A small protein domain poses an awkward chemical problem for a binder. Its surface mixes charged, polar and greasy groups at close quarters, and a partner has to cover the greasy ones without stripping water from a charge or hydrogen-bonding group that it cannot then satisfy. The target here is an HTH arsR-type domain-containing protein from a marine sediment metagenome, and the binder is a helical miniprotein of 73 residues.

Target sequence: MVDAEKLAGAFKLLSVEARIRIVQVLKRRALCVTELTSQLGISQSATSQHLRVLKDARIVKFQKRGFHVYYHLDVQNIARIHKATSELFELDGD

Starting binder sequence: PNAFEKIEEFMDLLDEGQAEAMEAFFSRNPELEPEFERALEEGEIPPEIFEAMKEFFPDNEDILDIVIDFITN

Computed backbone of the complex, before any changes:
């Protein structure tokens, strides 16, 4: 059975276009805040705010390398969300 | 400790927001990154780097205090 509260939380925070775009870009590779900002075309402070929300919700992970901060997808938790979403929309007779 | 260990040790003193602020600083000042790395190894900060950091990080930013403490101690 799908945990409706957890899934609703994930949908709510992903209902922001910029956050969807961050996930799409990070599907290709891990990126630092500067690179994400460049690709998104928004301010760095806005990028950082979106990343913080996504990190707190376990959609992305934070990793320091040298003087740089890299974000990548939380693959395990995204797989859980994907499975829950698929189960939610699974229709009998399809 | 070698340069890699000094960088890691310094960055471990920073929280997430401070670490992102450091990254932003070096993105605006890429030529200063290798010089700051050297400063961490040598225990002396070049005046031009410190002045650039003061301009980039507003007054009362804990990052400057952490840098000074790490470099001088």
């Amino acid at each position: 059975m799908v945990d409706a509260e957890k899934l609703a939380g994930a949908f709510k925070l992903l209902s922001v276009e910029a956050r969807i775009r961050i996930v799409q870009v990070l599907k290709r590779r891990a990126l630092c805040v500067t690179e994400l900002t460049s690709q998104l075309g928004i301010s760095q402070s806005a990028t950082s705010q979106h990343l913080r929300v996504l990190k707190d919700a376990r959609i992305v992970k934070f990793q320091k390398r040298g003087f740089h901060v890299y974000y990548h997808l939380d693959v395990q938790n995204i797989a859980r969300i994907h499975k829950a979403t698929s189960e939610l929309f699974e229709l009998d007779g399809d | 400790p070698n340069a890699f260990e000094k960088i890691e040790e310094f960055m471990d003193l920073l929280d997430e927001g401070q670490a992102e602020a450091m990254e932003a600083f070096f993105s605006r000042n890429p030529e200063l990154e290798p010089e700051f790395e050297r400063a961490l190894e040598e225990g002396e900060i070049p005046p031009e780097i410190f002045e650039a950091m003061k301009e980039f990080f507003p007054d009362n930013e804990d990052i400057l205090d952490i840098v000074i403490d790490f470099i001088t101690n």

All structures and effects below come from a structural model and have not been checked by experiment. Each mutant is built on, and compared with, the parent sequence, meaning the best design up to that point. Swaps always refer to binder residues.

## Mutant 1: Leu14His + Phe36Arg

Against the target, Leu14His + Phe36Arg is predicted to perform worse than the parent sequence. Neither the starting binder nor the mutant settles into a reliable position on the target, so there are no contacts to compare. Both swaps replace a hydrophobic side chain with a polar one, in the loop after helix 1 and in helix 3, which may weaken the binder's own packing.

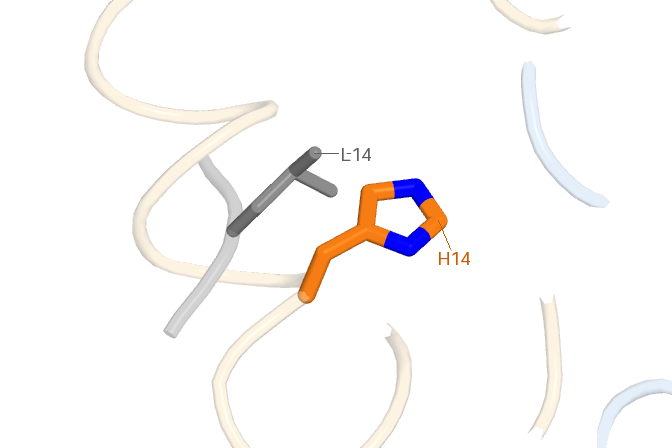
Leu14His, with the old binder laid onto the new pose: close-ups show the old side chain in gray, the new in orange and target residues in blue, though none is near enough to draw here. The close-ups each come from a single predicted structure, whose polar contacts are dashed; the description keeps to bonds found in a majority of the models.

## Mutant 2: Glu16Ser + Phe36His

The change is Glu16Ser + Phe36His, and the modelled hold on the target is looser. Helix 2 loses an acid and helix 3 trades a phenyl ring for a more polar one. The binder still has no dependable placement, so contacts cannot account for the decline.

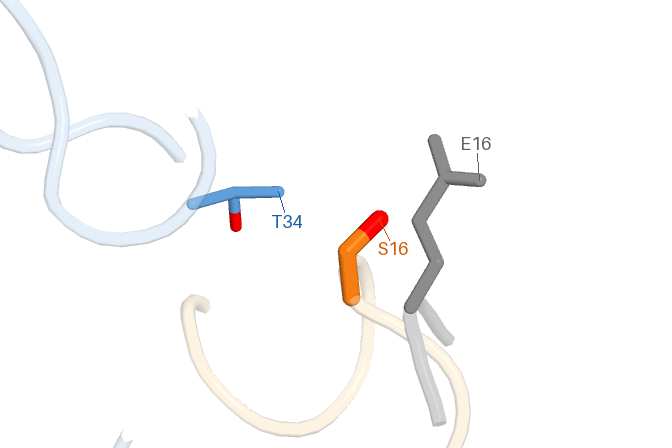
Glu16Ser near target Thr34, with the old binder laid onto the new pose.

## Mutant 3: Glu23Ala + Phe26Tyr

Glu23Ala + Phe26Tyr is predicted to undermine the interaction. Both swaps lie in helix 2, where one removes a carboxylate and the other adds a hydroxyl to a ring. The docking remains uncertain, and the starting sequence stays as the parent.

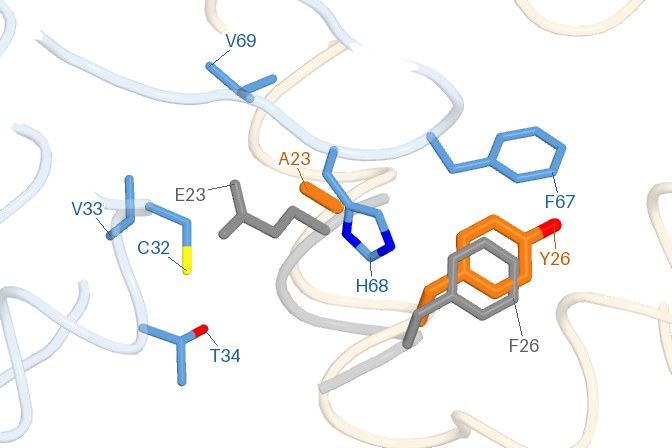
Glu23Ala + Phe26Tyr with target Cys32, Val33, Thr34, Phe67, His68 and Val69.

## Mutant 4: Gly17Asp + Glu20Ile

With Gly17Asp + Glu20Ile introduced, the predicted affinity rises. The binder now takes up a well-defined position, with both new side chains in helix 2 touching the target. Asp17 forms a salt bridge with target Arg52, and Ile20 packs against target Val33.

The chemistry is complementary in both places. An acid faces a base where glycine offered no side chain, and a hydrocarbon faces valine where glutamate would have brought a charge. The swaps arrive together, so their shares of the gain are unknown. Both are carried into the new parent sequence.

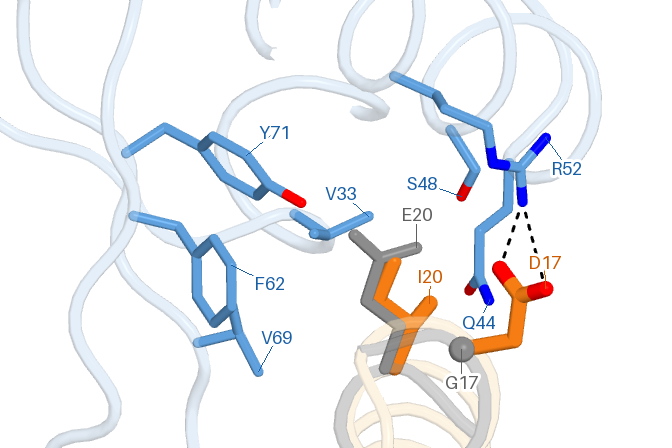
Gly17Asp + Glu20Ile with nearby target residues, including Val33, Gln44, Ser48 and Arg52.

## Mutant 5: Phe10Leu + Leu14Phe + Glu37Asp

Predicted binding goes down with Phe10Leu + Leu14Phe + Glu37Asp. In the parent, Phe10 in helix 1 rests against target Phe67, Glu37 in helix 3 grazes the same ring, and Leu14 makes a backbone hydrogen bond to target Lys64. The mutant has no reliable pose. Losing the contact between aromatic rings could be responsible, as could a bulkier residue shifting the loop at position 14.

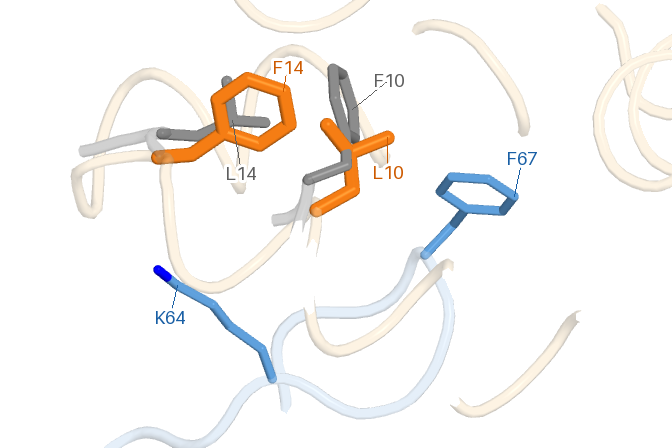
Phe10Leu + Leu14Phe with target Lys64 and Phe67.

## Mutant 6: Glu16Val + Ala19Val

The Glu16Val + Ala19Val mutant is expected to perform far worse than the parent sequence. The parent's Glu16 lies against target Lys55 and Phe62, forms a salt bridge with that lysine and hydrogen bonds to target Tyr71. Ala19 only brushes target Lys64 and Val69.

After the swaps, the model cannot place the binder with confidence. Valine can make neither of the polar bonds at position 16 and may crowd position 19. Two β-branched residues could also destabilize helix 2.

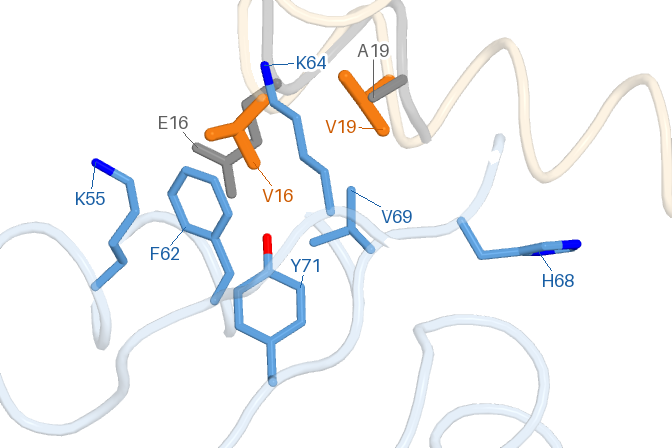
Glu16Val + Ala19Val with target Lys55, Phe62, Lys64, Val69 and Tyr71.

## Mutant 7: Ile7Met + Met11Gln

Swapping in Ile7Met + Met11Gln leaves the computed hold much looser. These helix 1 positions face a target loop in the parent: Ile7 sits against target Gly66 and Phe67, while Met11 packs on Phe67 and makes a backbone hydrogen bond to target Lys64. The defined pose is lost. A polar amide at position 11 is plausibly a poor neighbor for the phenyl ring, although the longer side chain at position 7 may also interfere.

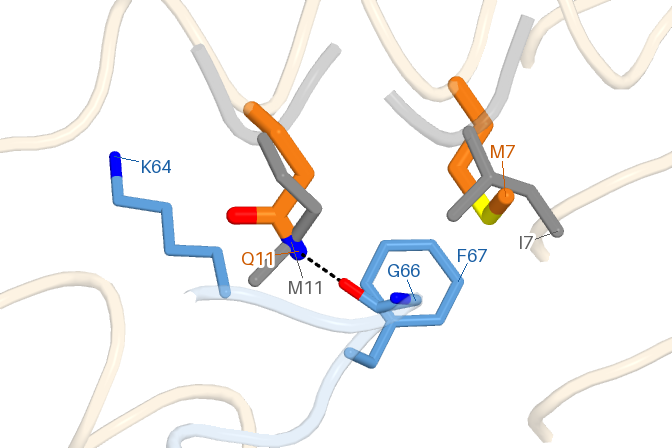
Ile7Met + Met11Gln with target Lys64, Gly66 and Phe67.

## Mutant 8: Asp17Phe + Ala24Asp

Due to Asp17Phe + Ala24Asp, the modelled interaction is weakened. Phenylalanine cannot keep the salt bridge from position 17 to target Arg52, and aspartate puts a charge where Ala24 just reaches target Gln44. No clear pose remains. The missing ion pair is a likely cause, but it cannot be separated from the second swap.

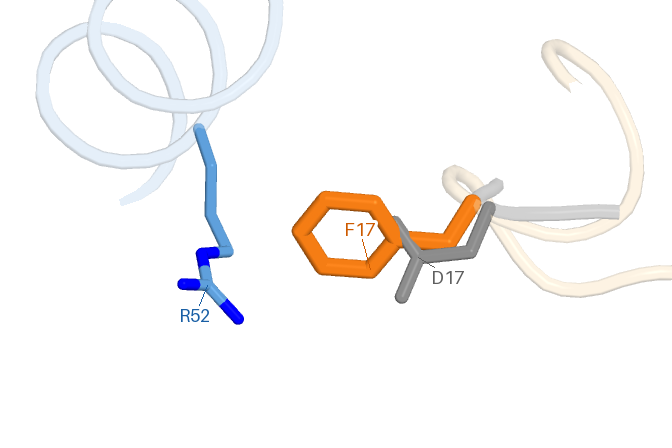
Asp17Phe beside target Arg52.

## Mutant 9: Phe10Tyr + Ile20Thr + Glu37Tyr

Once Phe10Tyr + Ile20Thr + Glu37Tyr is introduced, the predicted affinity falls sharply. The parent has Ile20 against target Val33, Phe10 against target Phe67 and Glu37 at the fringe of that ring, whereas the mutant cannot be docked reliably. Threonine offers the valine less hydrocarbon, and the two tyrosines add bulk and hydroxyl groups around the phenylalanine. Either nonpolar patch could suffer.

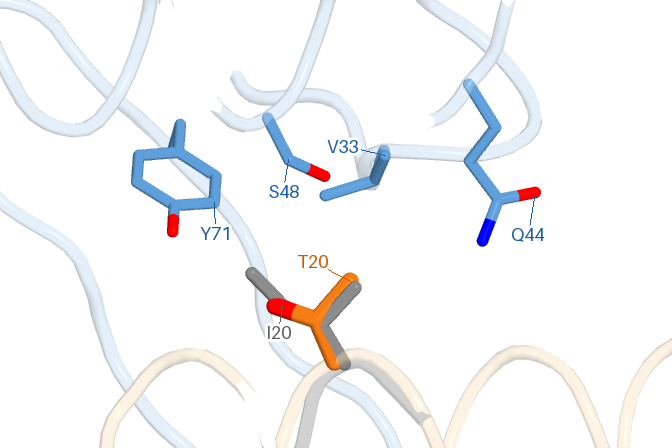
Ile20Thr with target Val33, Gln44, Ser48 and Tyr71.

## Mutant 10: Met11His + Asp17Ser

With Met11His + Asp17Ser, computed binding goes down steeply. Histidine replaces the flexible, nonpolar methionine that lies on target Phe67, and serine has no charge to pair with target Arg52. The binder again loses its placement. This echoes mutants 7 and 8 and suggests that both parent residues matter, though neither is changed alone.

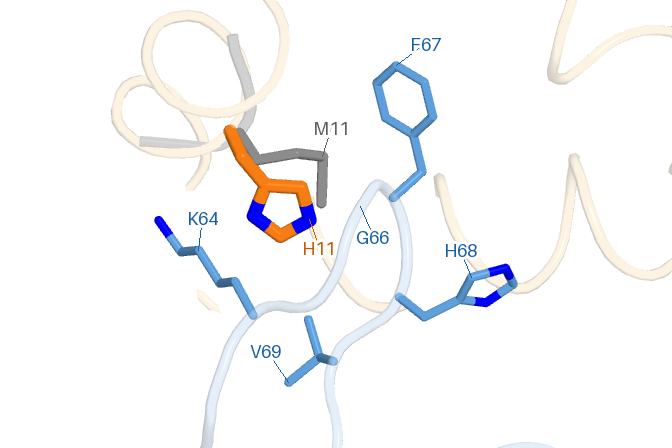
Met11His with target Lys64, Gly66, Phe67, His68 and Val69.

## Mutant 11: Glu16Gln + Glu23Asp

Against the target, Glu16Gln + Glu23Asp is predicted to perform on par with the parent sequence. Gln16 gives up the salt bridge but still packs against target Lys55 and Phe62 and hydrogen bonds to target Tyr71. Reach and hydrogen bonding may therefore count for more than charge here, which would also fit the valine result in mutant 6.

The parent's Glu23 touches target Cys32 and His68 and hydrogen bonds to the backbone of target Thr34 and Val69, as well as the Thr34 side chain. The shorter Asp23 loses Cys32 and Thr34, keeps the other contacts and adds a hydrogen bond to His68. Binder Glu33 also gains one to His68, so the new bonds may offset the losses. The parent is retained.

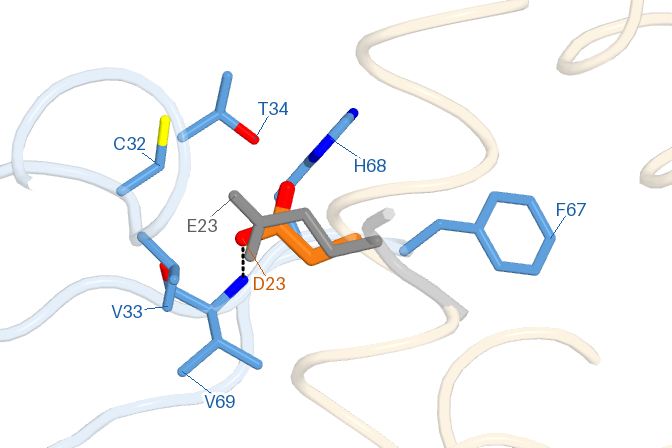
Glu23Asp with target Cys32, Val33, Thr34, Phe67, His68 and Val69.

## Mutant 12: Ile7Thr + Ala24Val

The swaps are Ile7Thr + Ala24Val, and the predicted hold on the target is much tighter. Thr7 keeps isoleucine's contacts with target Gly66 and Phe67. Val24 packs against target Gln44, which alanine hardly reached. Elsewhere in helix 2, Ile20 adds a contact with target Val69, and Glu23 now packs against target Val33 and Thr34.

One reading is that valine fills a gap and helix 2 seats more snugly. The smaller threonine might equally let the binder settle closer, so the gain belongs to the pair. This mutant becomes the parent sequence.

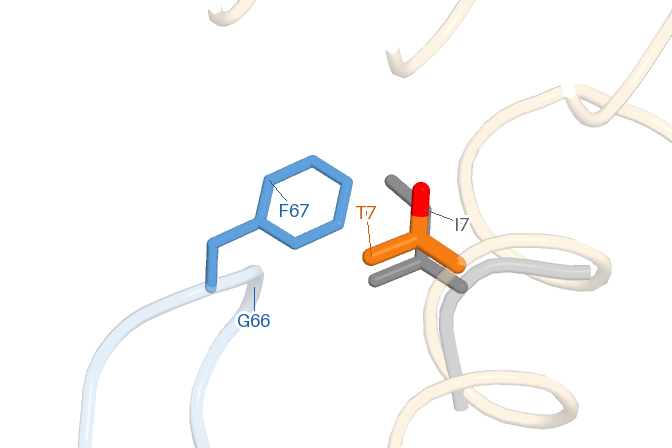
Ile7Thr with target Gly66 and Phe67.

## Mutant 13: Ile45Leu + Asn60His

Ile45Leu + Asn60His leaves the modelled interaction essentially undisturbed. Both positions are in binder loops and make no lasting contact with the target before or after. Binder Ser27 loses its packing against target Thr34 at no evident cost. Neither swap is kept.

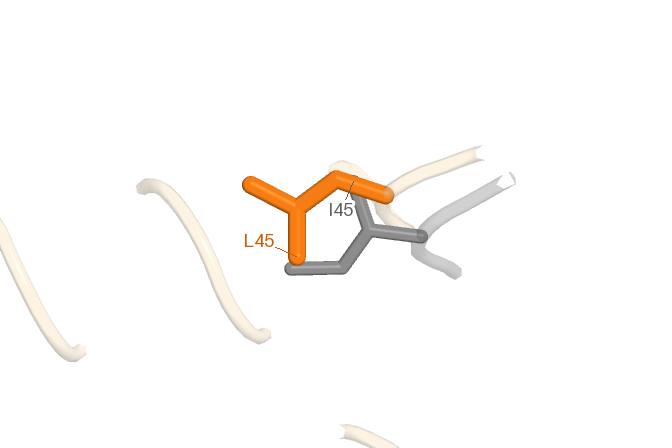
Ile45Leu, with no target residue near enough to draw.

## Mutant 14: Met22Ile + Thr72His

With Met22Ile + Thr72His in place, the expected affinity holds steady. Ile22 in helix 2 packs against target Phe67, which methionine only skims, while position 72 in helix 5 has no steady contact with either side chain. The closer contact brings no clear benefit in this combination, and the parent stands.

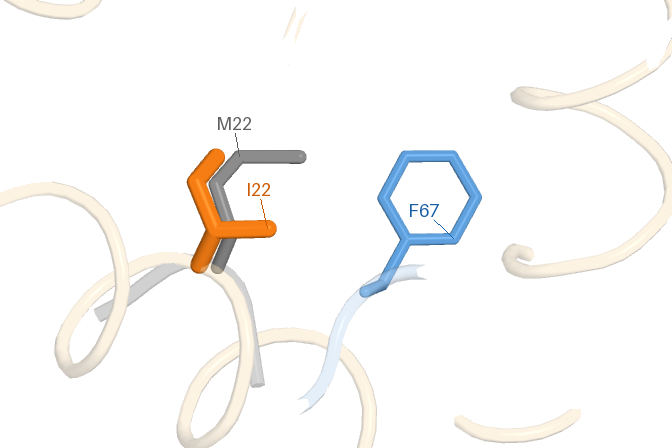
Met22Ile beside target Phe67.

## Mutant 15: Ala19Pro + Leu40Tyr

Predicted binding drops a long way with Ala19Pro + Leu40Tyr. In the current parent, Ala19 packs against target Lys64 and Leu40 in helix 3 against target Phe67. The mutant has no trustworthy pose. Proline lacks the backbone NH needed for a helical hydrogen bond and may distort helix 2, which carries much of the interface. Tyrosine may also be too large for the space beside Phe67.

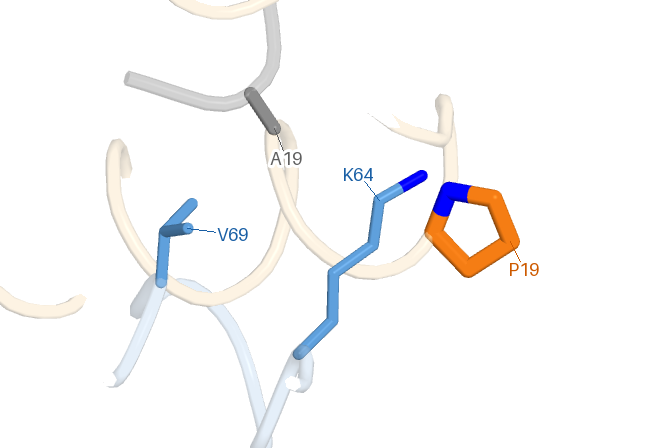
Ala19Pro near target Lys64 and Val69, with the mutant laid onto the parent's pose.

## Mutant 16: Glu23Lys + Glu33Met

The Glu23Lys + Glu33Met mutant is predicted to perform far worse than the parent sequence. The parent's Glu23 nestles among target Cys32, Val33, Thr34 and His68, with hydrogen bonds to the Thr34 side chain and the backbone of target Val33, Thr34 and Val69. Binder Glu33 in helix 3 leans on target Phe67.

The swaps abolish the defined pose. Backbone NH groups need an acceptor, which glutamate or aspartate can supply and lysine's ammonium group cannot. That makes position 23 the likelier cause, although Met33 is not tested separately.

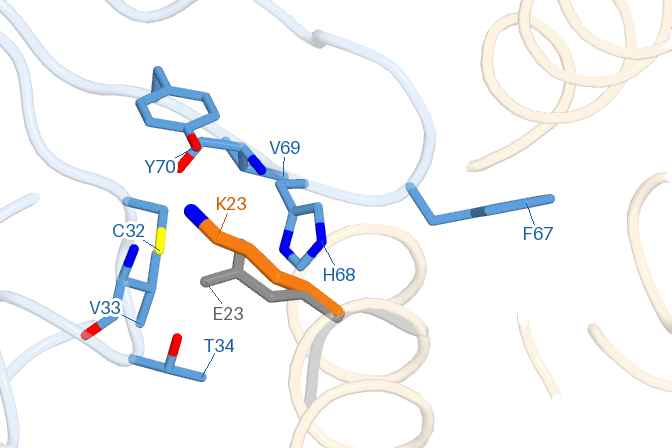
Glu23Lys near target Cys32, Val33, Thr34, His68 and Val69, with the mutant laid onto the parent's pose.

## Mutant 17: Met22Ile + Glu33Arg + Glu41Met

The change is Met22Ile + Glu33Arg + Glu41Met, and the computed hold is tighter. Ile22 again turns a glancing contact with target Phe67 into proper packing. Arg33 lies against the same ring, as glutamate did, and position 41 in helix 3 makes no steady target contact either way. Binder Glu8 gains a hydrogen bond to the backbone of target Gly66, while Leu40 eases away from Phe67.

Arginine's long chain and flat, positive end may suit an aromatic neighbor better than a carboxylate does. Met22Ile brought no clear gain in mutant 14, which hints that the other swaps contribute, but none is isolated. All three pass into the parent sequence.

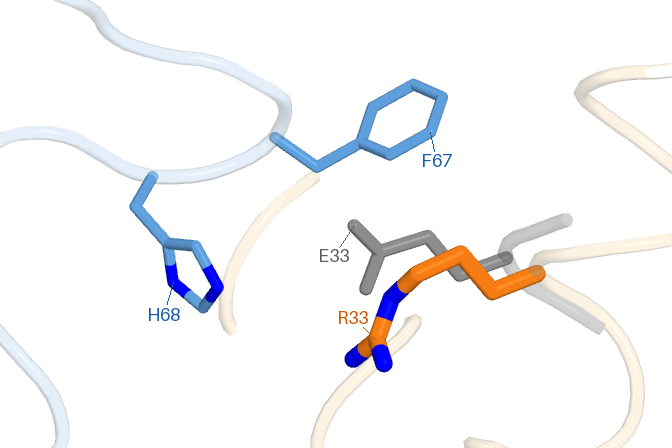
Glu33Arg with target Phe67 and His68.

## Mutant 18: Leu40Met + Val67Ala

Under Leu40Met + Val67Ala, the predicted interaction is about unchanged. Methionine at position 40 touches target Phe67 as lightly as leucine now does, and binder position 67 in helix 5 has no persistent target contact before or after. These peripheral swaps are not kept.

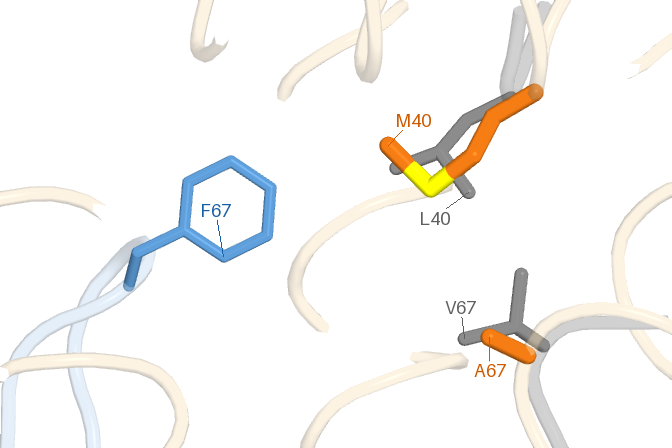
Leu40Met + Val67Ala, with target Phe67 drawn.

## What the target favors

The best design is mutant 17, which carries Ile7Thr + Gly17Asp + Glu20Ile + Met22Ile + Ala24Val + Glu33Arg + Glu41Met. It is predicted to bind far better than the starting sequence, and its interface is modelled with confidence.

Final binder sequence: PNAFEKTEEFMDLLDEDQAIAIEVFFSRNPELRPEFERALMEGEIPPEIFEAMKEFFPDNEDILDIVIDFITN

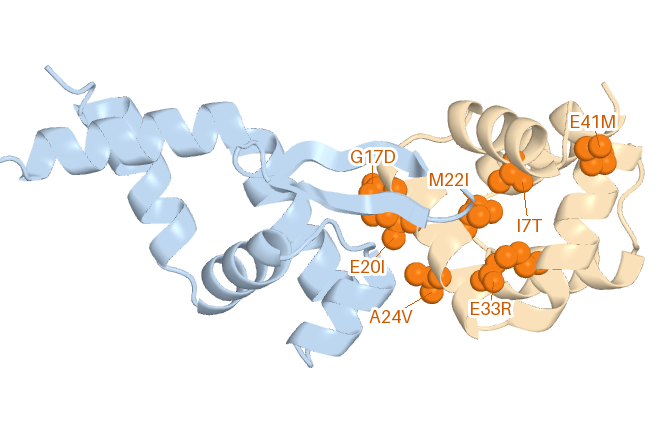
The final complex, with the target in pale blue, the binder in pale orange and side chains that differ from the start as orange spheres.

The predictions favor a largely nonpolar cradle for target Phe67, built from three binder helices. Phe10, Met11, Ile22, Phe26 and Phe36 provide the hydrophobic surface, joined by Thr7, Arg33 and Glu37. Next to it, Met11 and Leu14 make backbone hydrogen bonds to target Lys64, Glu8 bonds to the backbone of target Gly66, and Phe4 rests on target Arg65.

Along helix 2, the model favors a long hydrogen-bonding side chain at position 16 for target Lys55 and Tyr71, an acid at 17 for target Arg52, and an acid at 23 for the backbone around target Thr34 and Val69. Between these polar anchors it favors a small residue at 19, isoleucine at 20 against target Val33 and Val69, and valine at 24 against target Gln44.

Because the swaps come in groups, the things to avoid are inferences. Predicted binding suffers in mutants that put polar residues at 11 or 20, remove the acid at 17 or 23, replace Phe10, crowd position 40, or place valine or proline at 19. The swaps tried at positions 45, 60, 67 and 72, which make no steady target contact, appear to make little difference.